# Designing a nanobody against a Rugosimonospora DUF4258 protein

Our target is a DUF4258 domain-containing protein from Rugosimonospora, possibly just one domain of it.

Target sequence: MRRHRRMVGNIIQERLARLSELSRSELEQQLGLPAEHLVMGEDQRPYLMTSVLMRRPDGSIWAHVYVATGGWDEVEPVIRSAALIR

Starting nanobody: QVQLQESGGGLVQAGGSLRLSCTASGRTSRRSVVGWFRQAPGKDREFVAAITSGRGIIDNAGSVKGRFTISRDNAKNTVYLQMNSLKPEDTAVYYCAARRFVLNSGPKFINYWGQGTQVTVSS

Modelled complex:
């Protein structure tokens, strides 16, 4: 459903936006540590997001956000990633 | 493997309280997200509340907001659902569920479900 995909995409984008607001010091403190964030969708389903921050060889820091787009029952995550270089 | 066992269900009068427990066996990590779902006869299973490994809590808005509280005792590998101000419409089978995220062989969510415990709220 296009409405469902848009809703999940917005939830992910909001998480990425929050991560991009962190300082370099805050990002470095969270490298390699999975963090869980749980959001209720408009469909009354819980969406668990797991984010991991990783440093690449070029020194950049990337966020990888993993989410099951079908909610709790979905076991295959969709991955969305963004550079958080500061 | 993780096995989940619910307990604490039963019959209670409207306005009463009940505490459900979900005890995990075989779990080696505090990284599981644990939640409660319920299913009334003829209805779809619905989310009630969940607690993350970092003790972040989310409860279902609306019908249970302010009445149900989820908590976690990591030393006992147990998650609790405190249900207050119970109403007949809370009558359902309550399921404990756990979800783990693993990355090492590719990203994957692993789900575990308990067998369910009956809660019956009489008017």
């Amino acid at each position: 459903m296009r409405r469902h995909r848009r809703m999940v995409g917005n939830i992910i984008q909001e998480r990425l936006a929050r991560l991009s607001e962190l300082s370099r010091s805050e990002l470095e403190q969270q490298l390699g540590l999975p963090a869980e964030h749980l959001v209720m969708g408009e469909d009354q389903r819980p969406y668990l997001m797991t984010s991991v921050l990783m440093r690449r060889p070029d020194g950049s820091i990337w966020a990888h956000v993993y989410v099951a787009t079908g909610g709790w029952d979905e076991v295959e995550p969709v991955i969305r990633s963004a550079a958080l270089i500061r | 493997q993780v096995q989940l066992q619910e307990s604490g269900g039963g019959l209670v009068q409207a306005g009463g309280s009940l505490r459900l427990s979900c005890t995990a066996s075989g779990r080696t990590s505090r990284r599981s997200v644990v939640g409660w779902f319920r299913q009334a006869p003829g209805k779809d299973r619905e989310f009630v509340a969940a607690i993350t490994s970092g003790r972040g809590i989310i409860d279902n808005a609306g019908s249970v907001k302010g009445r149900f509280t989820i908590s976690r005792d990591n030393a006992k590998n147990t998650v609790y659902l405190q249900m207050n101000s119970l109403k007949p419409e809370d009558t359902a089978v309550y399921y404990c569920a756990a979800r783990r995220f693993v990355l090492n062989s590719g990203p994957k969510f692993i789900n575990y479900w308990g067998q369910g415990t009956q809660v019956t709220v009489s008017s």

The site spans strands bearing the target's Glu36, Leu38, Pro46, Leu48 and Tyr66, and a loop bearing Trp72, Asp73 and Val75. Numbering runs sequentially along each chain, without an antibody scheme. Every structure and outcome here is computed, and none is measured. Replacements are always in the nanobody, and each mutant is built on, and compared with, the best design so far.

## 1. Phe101Ile/Lys108Asn

This pair in CDR3 is predicted to weaken binding. Ile101 still meets the target's Thr50 and Tyr66, while Asn108 loses the lysine's faint contact with Val75 and Pro77. The nanobody's Phe109 also loses its backbone hydrogen bond to Val75. Either replacement could be responsible.

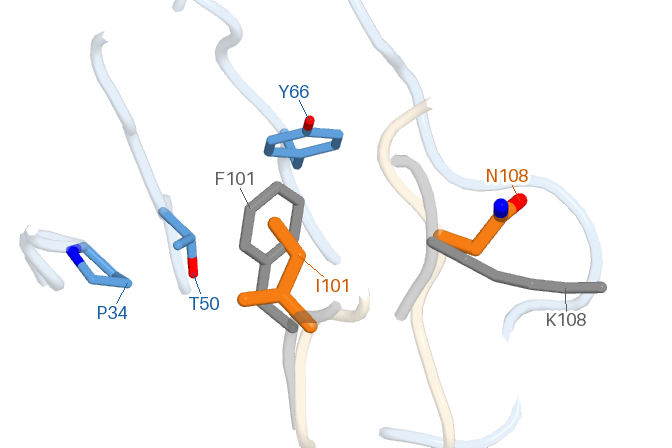
Phe101Ile/Lys108Asn near target Thr50 and Tyr66, with the old binder laid onto the new pose, old side chains gray, new ones orange and target residues blue. Each close-up shows one of several predicted models, with close polar atoms joined by dashes; some don't hold up in repeat predictions, and the text doesn't count them.

## 2. Asn111Val

Predicted binding stays about the same. In CDR3, Asn111 hydrogen-bonds to the backbone of the target's Trp72; valine has no polar side chain and only grazes that loop. The bond looks dispensable, or new contacts elsewhere compensate.

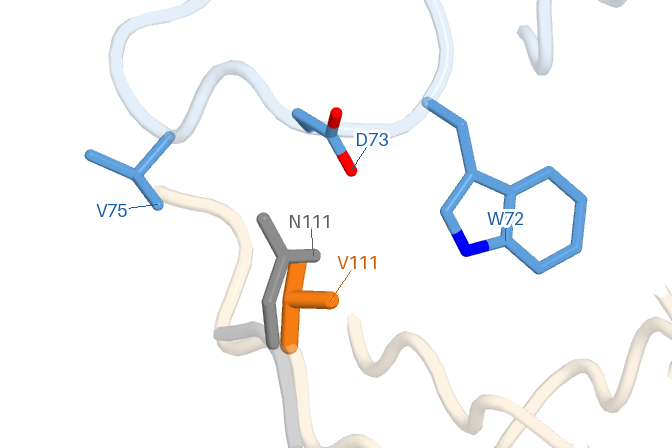
Asn111Val beside target Trp72, Asp73 and Val75.

## 3. Phe101Ser

This replacement is predicted to weaken binding sharply, and no reliable complex emerges. Phe101 rests against the target's Thr50 and Tyr66, a surface that a small, polar serine probably cannot cover.

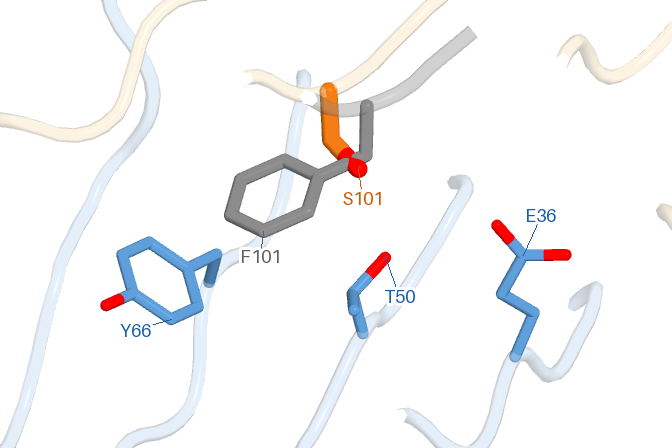
Phe101Ser with target Glu36, Thr50 and Tyr66.

## 4. Ser53Leu

Binding is predicted to weaken greatly, with the nanobody's placement left uncertain. Ser53, in CDR2, hydrogen-bonds to the target's Glu36. Leucine removes the hydroxyl and would put a bulky hydrocarbon beside a charge, a likely mismatch.

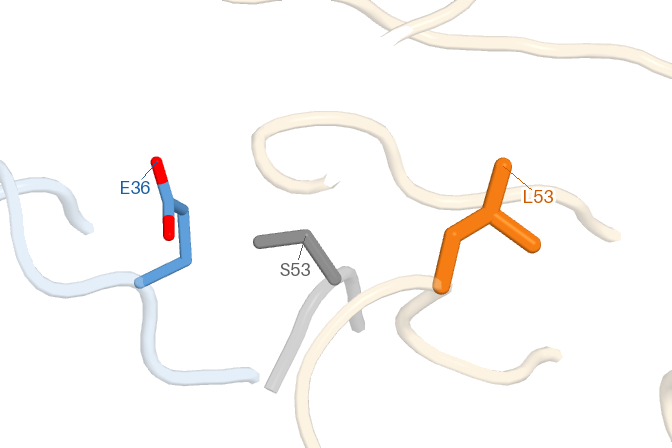
Ser53Leu next to target Glu36.

## 5. Thr52Phe

Here the prediction is weaker binding. Thr52, in CDR2, touches the target's Glu36, and phenylalanine reaches His37, Leu38 and Leu48 too. But the nanobody's Ser53 loses its bond to Glu36, suggesting that the ring disturbs a polar pairing worth more than the added packing.

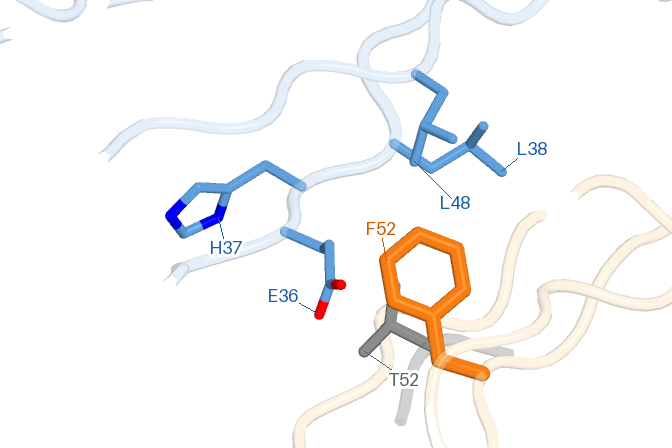
Thr52Phe among target Glu36, His37, Leu38 and Leu48.

## 6. Lys108Leu

Leucine at this position is predicted to weaken binding. Lys108 only brushes the target's Val75 and Pro77, and leucine makes no lasting contact. As with mutant 1, the nanobody's Pro107 leaves Pro77 and its Phe109 loses the backbone bond to Val75. Perhaps lysine helps position this stretch of CDR3.

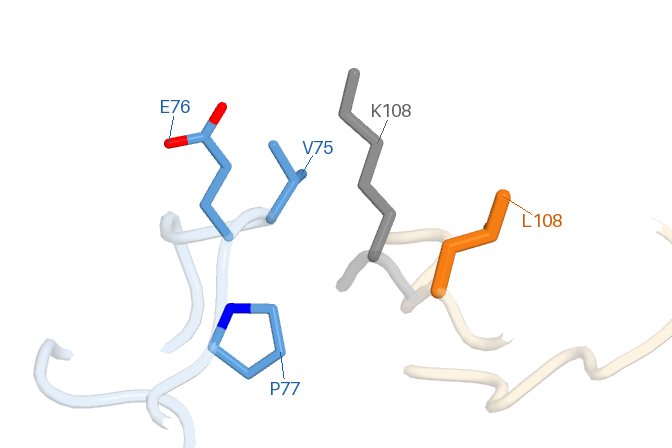
Lys108Leu near target Val75, Glu76 and Pro77.

## 7. Val33Ala/Gly56Glu

Together these are predicted to strengthen binding, and both carry forward. In CDR1, Val33 touches the target's Glu36, Leu48 and Trp72; alanine keeps only Leu48. In CDR2, Gly56 has no stable contact, whereas glutamate lies against the target's His37 and hydrogen-bonds to the Leu38 backbone. The nanobody's Ala50 and Thr52 also reach Leu38. CDR2 seems to sit more snugly, though we cannot divide the credit.

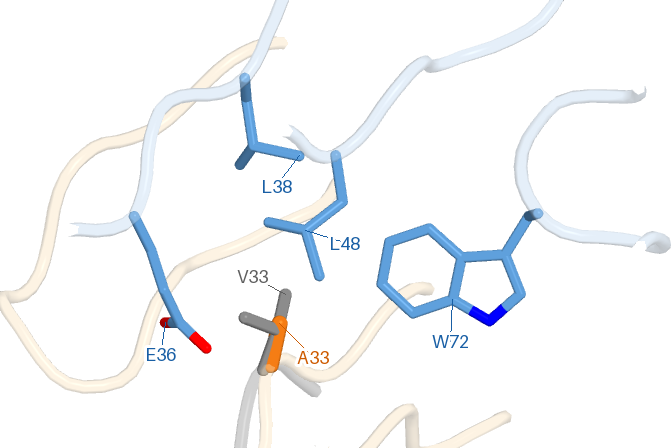
Val33Ala with target Glu36, Leu38, Leu48 and Trp72.

## 8. Ala33Ser/Asp59Asn/Arg99Asn

The three leave predicted binding essentially unchanged. Ser33 adds a hydrogen bond to the target's Glu36 and contact with Trp72. Asn59, in CDR2, skims Met40 just as aspartate does. Asn99, in CDR3, still packs against the target's Leu48 and Trp72 but drops arginine's bonds to the loop backbone. Gains and losses may cancel.

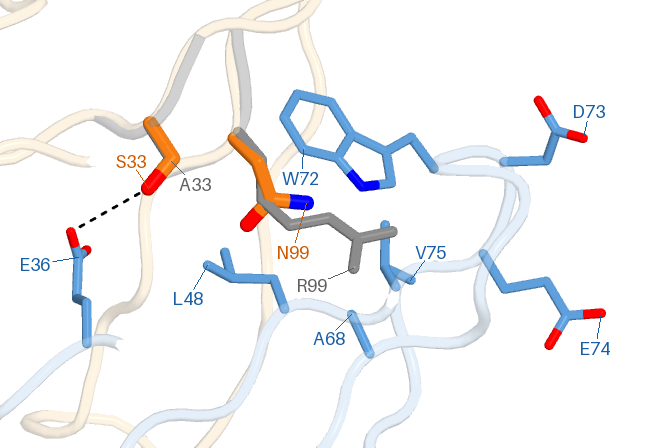
Arg99Asn and Ala33Ser near target Glu36, Leu48 and Trp72.

## 9. Gly35Ile/Ile58Leu/Phe109Ile

This combination is predicted to weaken binding. Ile35, in CDR1, trades a faint contact with the target's Trp72 for one with Pro46, and Leu58, in CDR2, adds Met40. Phe109 spans the target's Tyr66, Val67, Ala68, Val75 and Pro77, but isoleucine retains only Ala68 and loses the backbone bond to Val75. Removing the broad ring is a plausible cause, though it is not tested alone.

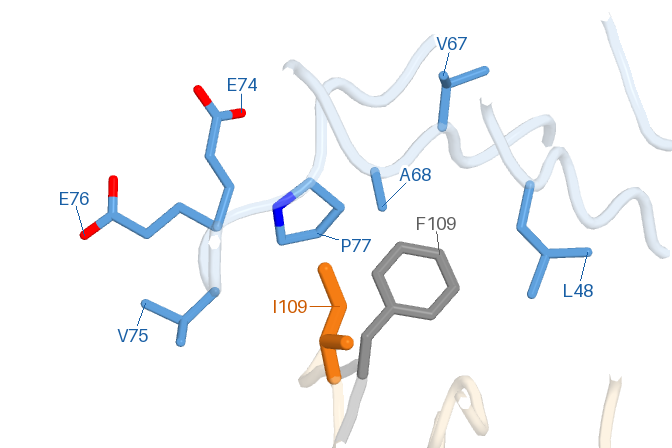
Phe109Ile with target Val67, Ala68, Val75 and Pro77.

## 10. Gly35Arg/Ala50Pro

We see a large predicted weakening and no trustworthy pose. Gly35 sits just within reach of the target's Trp72, and Ala50, in CDR2, touches Leu38 and Trp72. Arginine could crowd this nonpolar spot, proline could distort the nanobody's strand, or both.

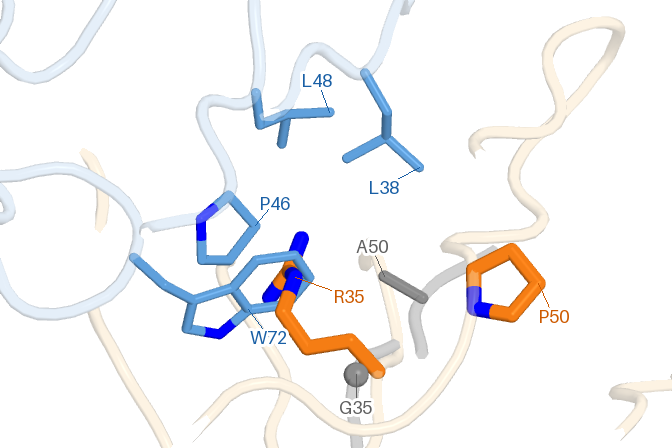
Gly35Arg/Ala50Pro laid onto the earlier design's pose, near target Leu38, Pro46, Leu48 and Trp72.

## 11. Asn111Ser

Serine is predicted to strengthen binding and joins the best design so far. It keeps asparagine's hydrogen bond to the target's Trp72 backbone and gives up contact with Val75, while the nanobody's Phe109 shifts from Val75 toward Leu48. Since valine was neutral without that bond, smaller size may matter more than the bond itself.

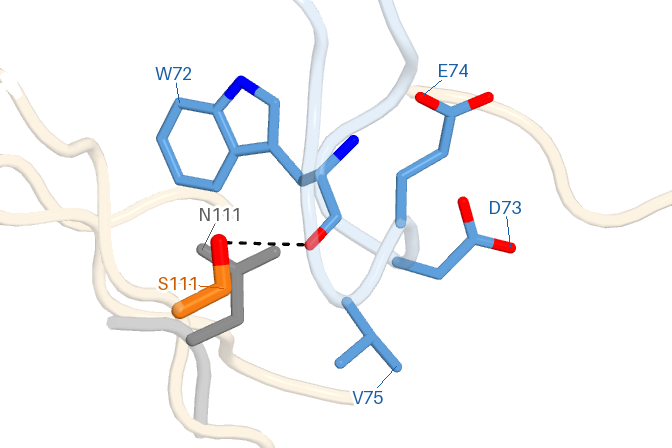
Asn111Ser beside target Trp72, Asp73 and Val75.

## 12. Arg99Tyr

Predicted binding weakens with tyrosine. Like arginine, it packs against the target's Leu48 and Trp72, and its backbone partners become Gly71 and Glu74 instead of Trp72. The contacts offer no clear explanation, although a rigid ring may fit less comfortably.

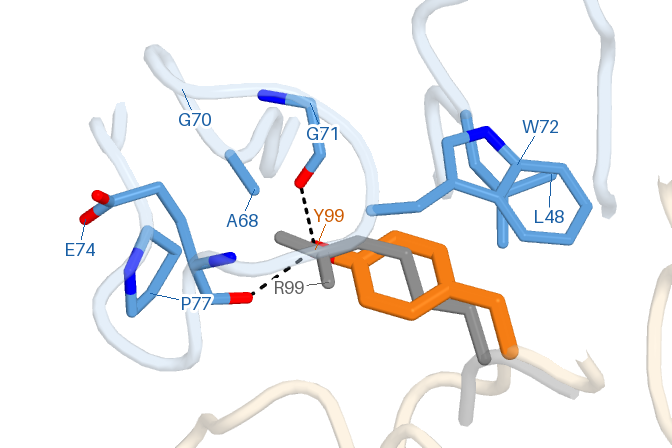
Arg99Tyr among target Leu48, Gly71, Trp72 and Glu74.

## 13. Gly54Ser/Arg99Leu

This mutant makes little difference to predicted binding. Position 54, in CDR2, stays off the target with either residue. Leu99 maintains the packing against the target's Leu48 and Trp72 without arginine's hydrogen bond, so a polar group seems unnecessary here.

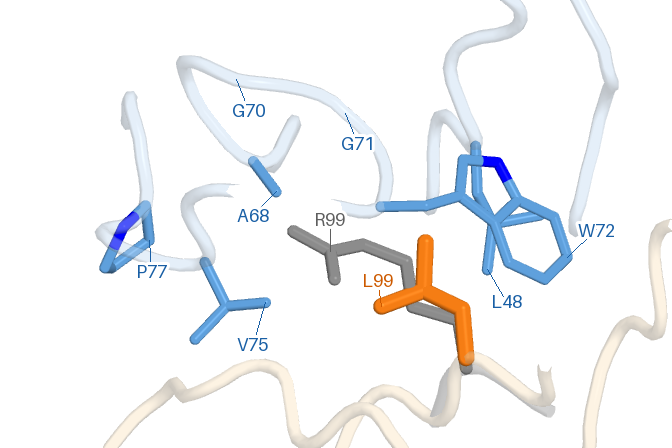
Arg99Leu near target Leu48 and Trp72.

## 14. Ala33Gly/Gly35Leu/Ala97Leu

These replacements are predicted to weaken binding. Gly33 exchanges packing on the target's Leu48 for a backbone bond to Glu36. Leu35 reaches the target's Pro46, which the nanobody's framework Phe37 no longer touches, and Leu97, in CDR3, meets Trp72 as alanine does. Crowding is possible: all three mutants enlarging position 35 fare worse, though each has other replacements.

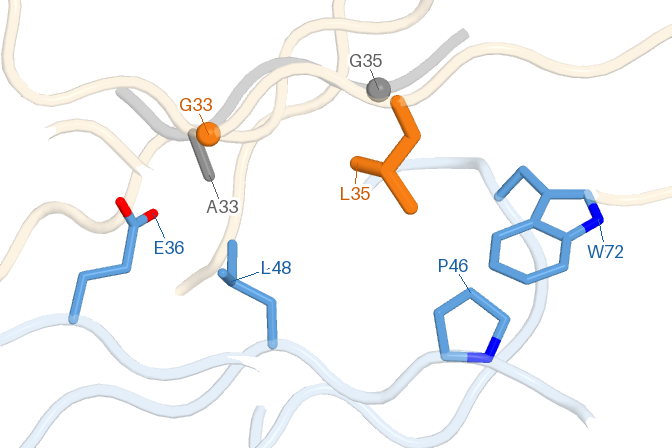
Ala33Gly and Gly35Leu with target Glu36, Pro46, Leu48 and Trp72.

## 15. Ile58Leu/Arg99Leu/Gly106Ser

This trio is predicted to strengthen binding, so all three are kept. Ile58 touches the target's Leu38 and Pro46, and leucine extends that patch to Val39 and Met40. Leu99 again lies against Leu48 and Trp72, while position 106, in CDR3, remains clear of the target. The nanobody's Ser111 loses its bond to Trp72. Better nonpolar packing may explain the gain, but this mutant isolates no single replacement.

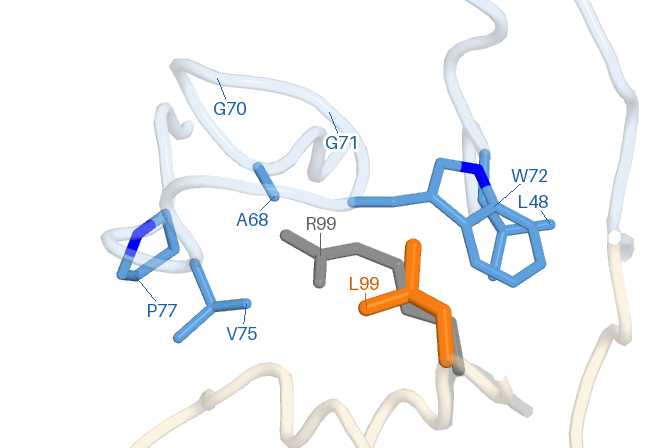
Arg99Leu with target Leu48, Ala68 and Trp72.

## 16. Arg30Ser/Gly54Ser

Predicted binding holds roughly level. Neither position 30, in CDR1, nor position 54 engages the target before or after. The nanobody's Glu56 loses its bond to the target's Leu38 backbone at no evident cost.

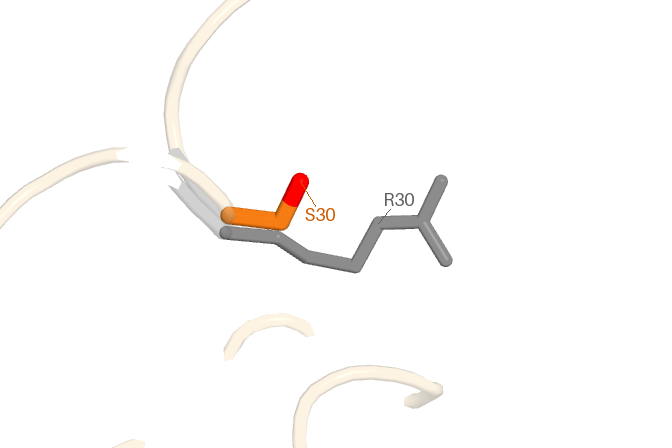
Arg30Ser, with no target residue close enough to draw.

## 17. Leu99Arg

Restoring arginine is predicted to weaken binding. It keeps the target's Leu48 and Trp72 and adds backbone bonds to Thr69 and Asp73, but the nanobody's Ala33 loses Trp72 and its Phe109 moves from Val75 to Leu48. This isolates a benefit of leucine, perhaps through a better fit among nonpolar neighbors. That benefit may depend on context, since mutant 13 showed none.

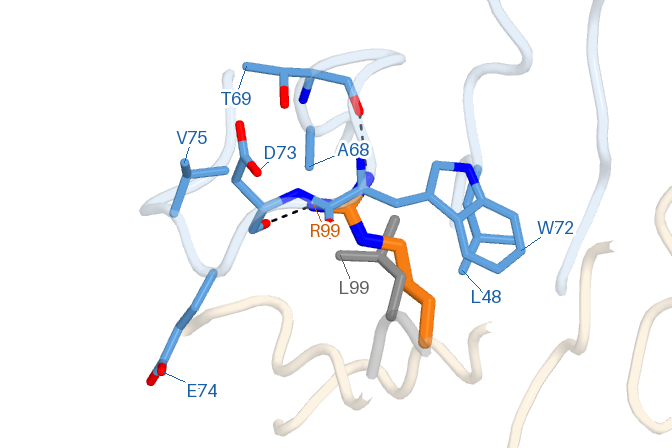
Leu99Arg among target Leu48, Thr69, Trp72 and Asp73.

## 18. Arg30Ser/Arg55Gly/Ile110Glu

There is no appreciable shift in predicted binding. Position 30 and CDR2 position 55 stay away from the target, and Glu110, in CDR3, only just reaches the target's Val75, where isoleucine has no steady contact. These peripheral positions appear to tolerate a considerable change in charge.

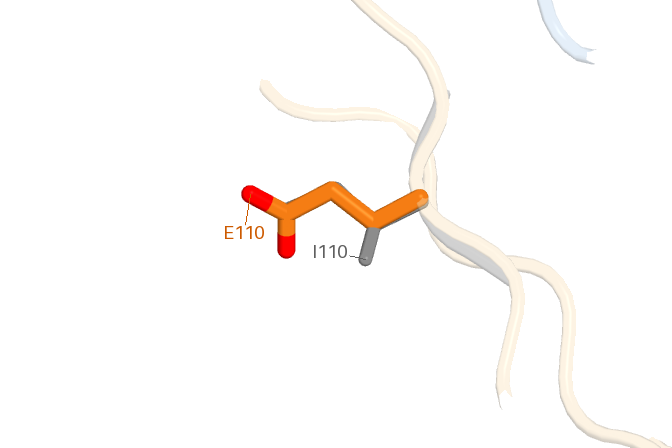
Ile110Glu, with no target residue near enough to show.

## 19. Arg30Ser

On its own, this replacement leaves predicted binding much as it is. Neither side chain holds onto the target, and a new bond from the nanobody's Ser53 backbone to the target's Glu36 brings no clear benefit.

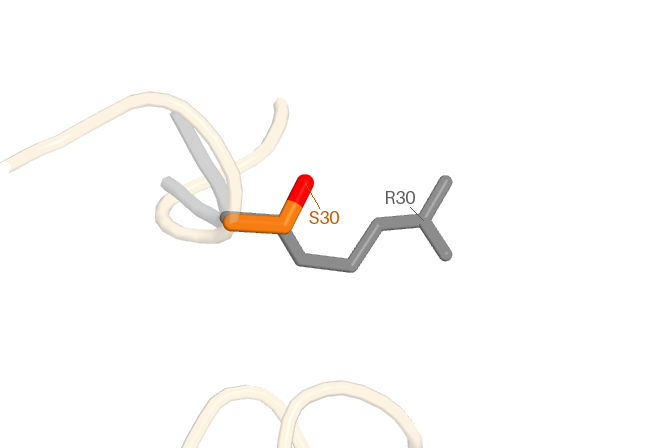
Arg30Ser, with no target residue in drawing range.

## What this target wants

The best design overall is mutant 15, carrying Val33Ala/Gly56Glu/Ile58Leu/Arg99Leu/Gly106Ser/Asn111Ser. It is predicted to bind far more strongly than the starting nanobody, with a confidently modelled interface.

Its sequence: QVQLQESGGGLVQAGGSLRLSCTASGRTSRRSAVGWFRQAPGKDREFVAAITSGREILDNAGSVKGRFTISRDNAKNTVYLQMNSLKPEDTAVYYCAALRFVLNSSPKFISYWGQGTQVTVSS

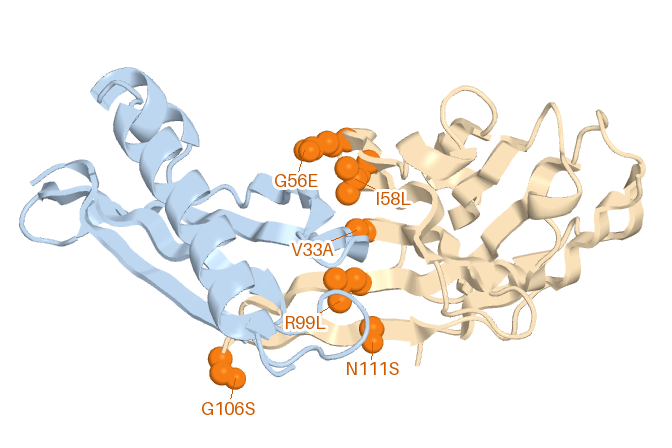
The whole final complex, with the target pale blue, the nanobody pale orange and side chains that differ from the start as orange spheres.

The predictions favor a nonpolar cradle for the target's Trp72, formed by the nanobody's Ala33, Phe37, Ala97, Leu99 and Trp113. Nearby, framework Arg45 forms a salt bridge with the target's Asp73, though it is never varied. They favor aromatic rings at nanobody positions 101 and 109 against the target's Tyr66 and its neighbors, while Leu58 and framework Phe47 cover the target's Met40 and Pro46.

At the polar edge, the predictions favor the nanobody's compact Thr52 and Ser53 beside the target's Glu36, and a small serine at 111. The nanobody's Glu56 pairs with the target's His37 and Leu38 backbone, though its contribution is never separated from that of Ala33.

They disfavor bulky hydrophobic residues at nanobody positions 52 and 53, serine at 101, tyrosine at 99 and replacing Lys108. With less certainty, they argue against enlarging Gly35, shrinking Phe109 or putting proline at 50. Positions 30, 54, 55 and 110 appear tolerant. Across this site, a good fit seems to count for more than extra hydrogen bonds.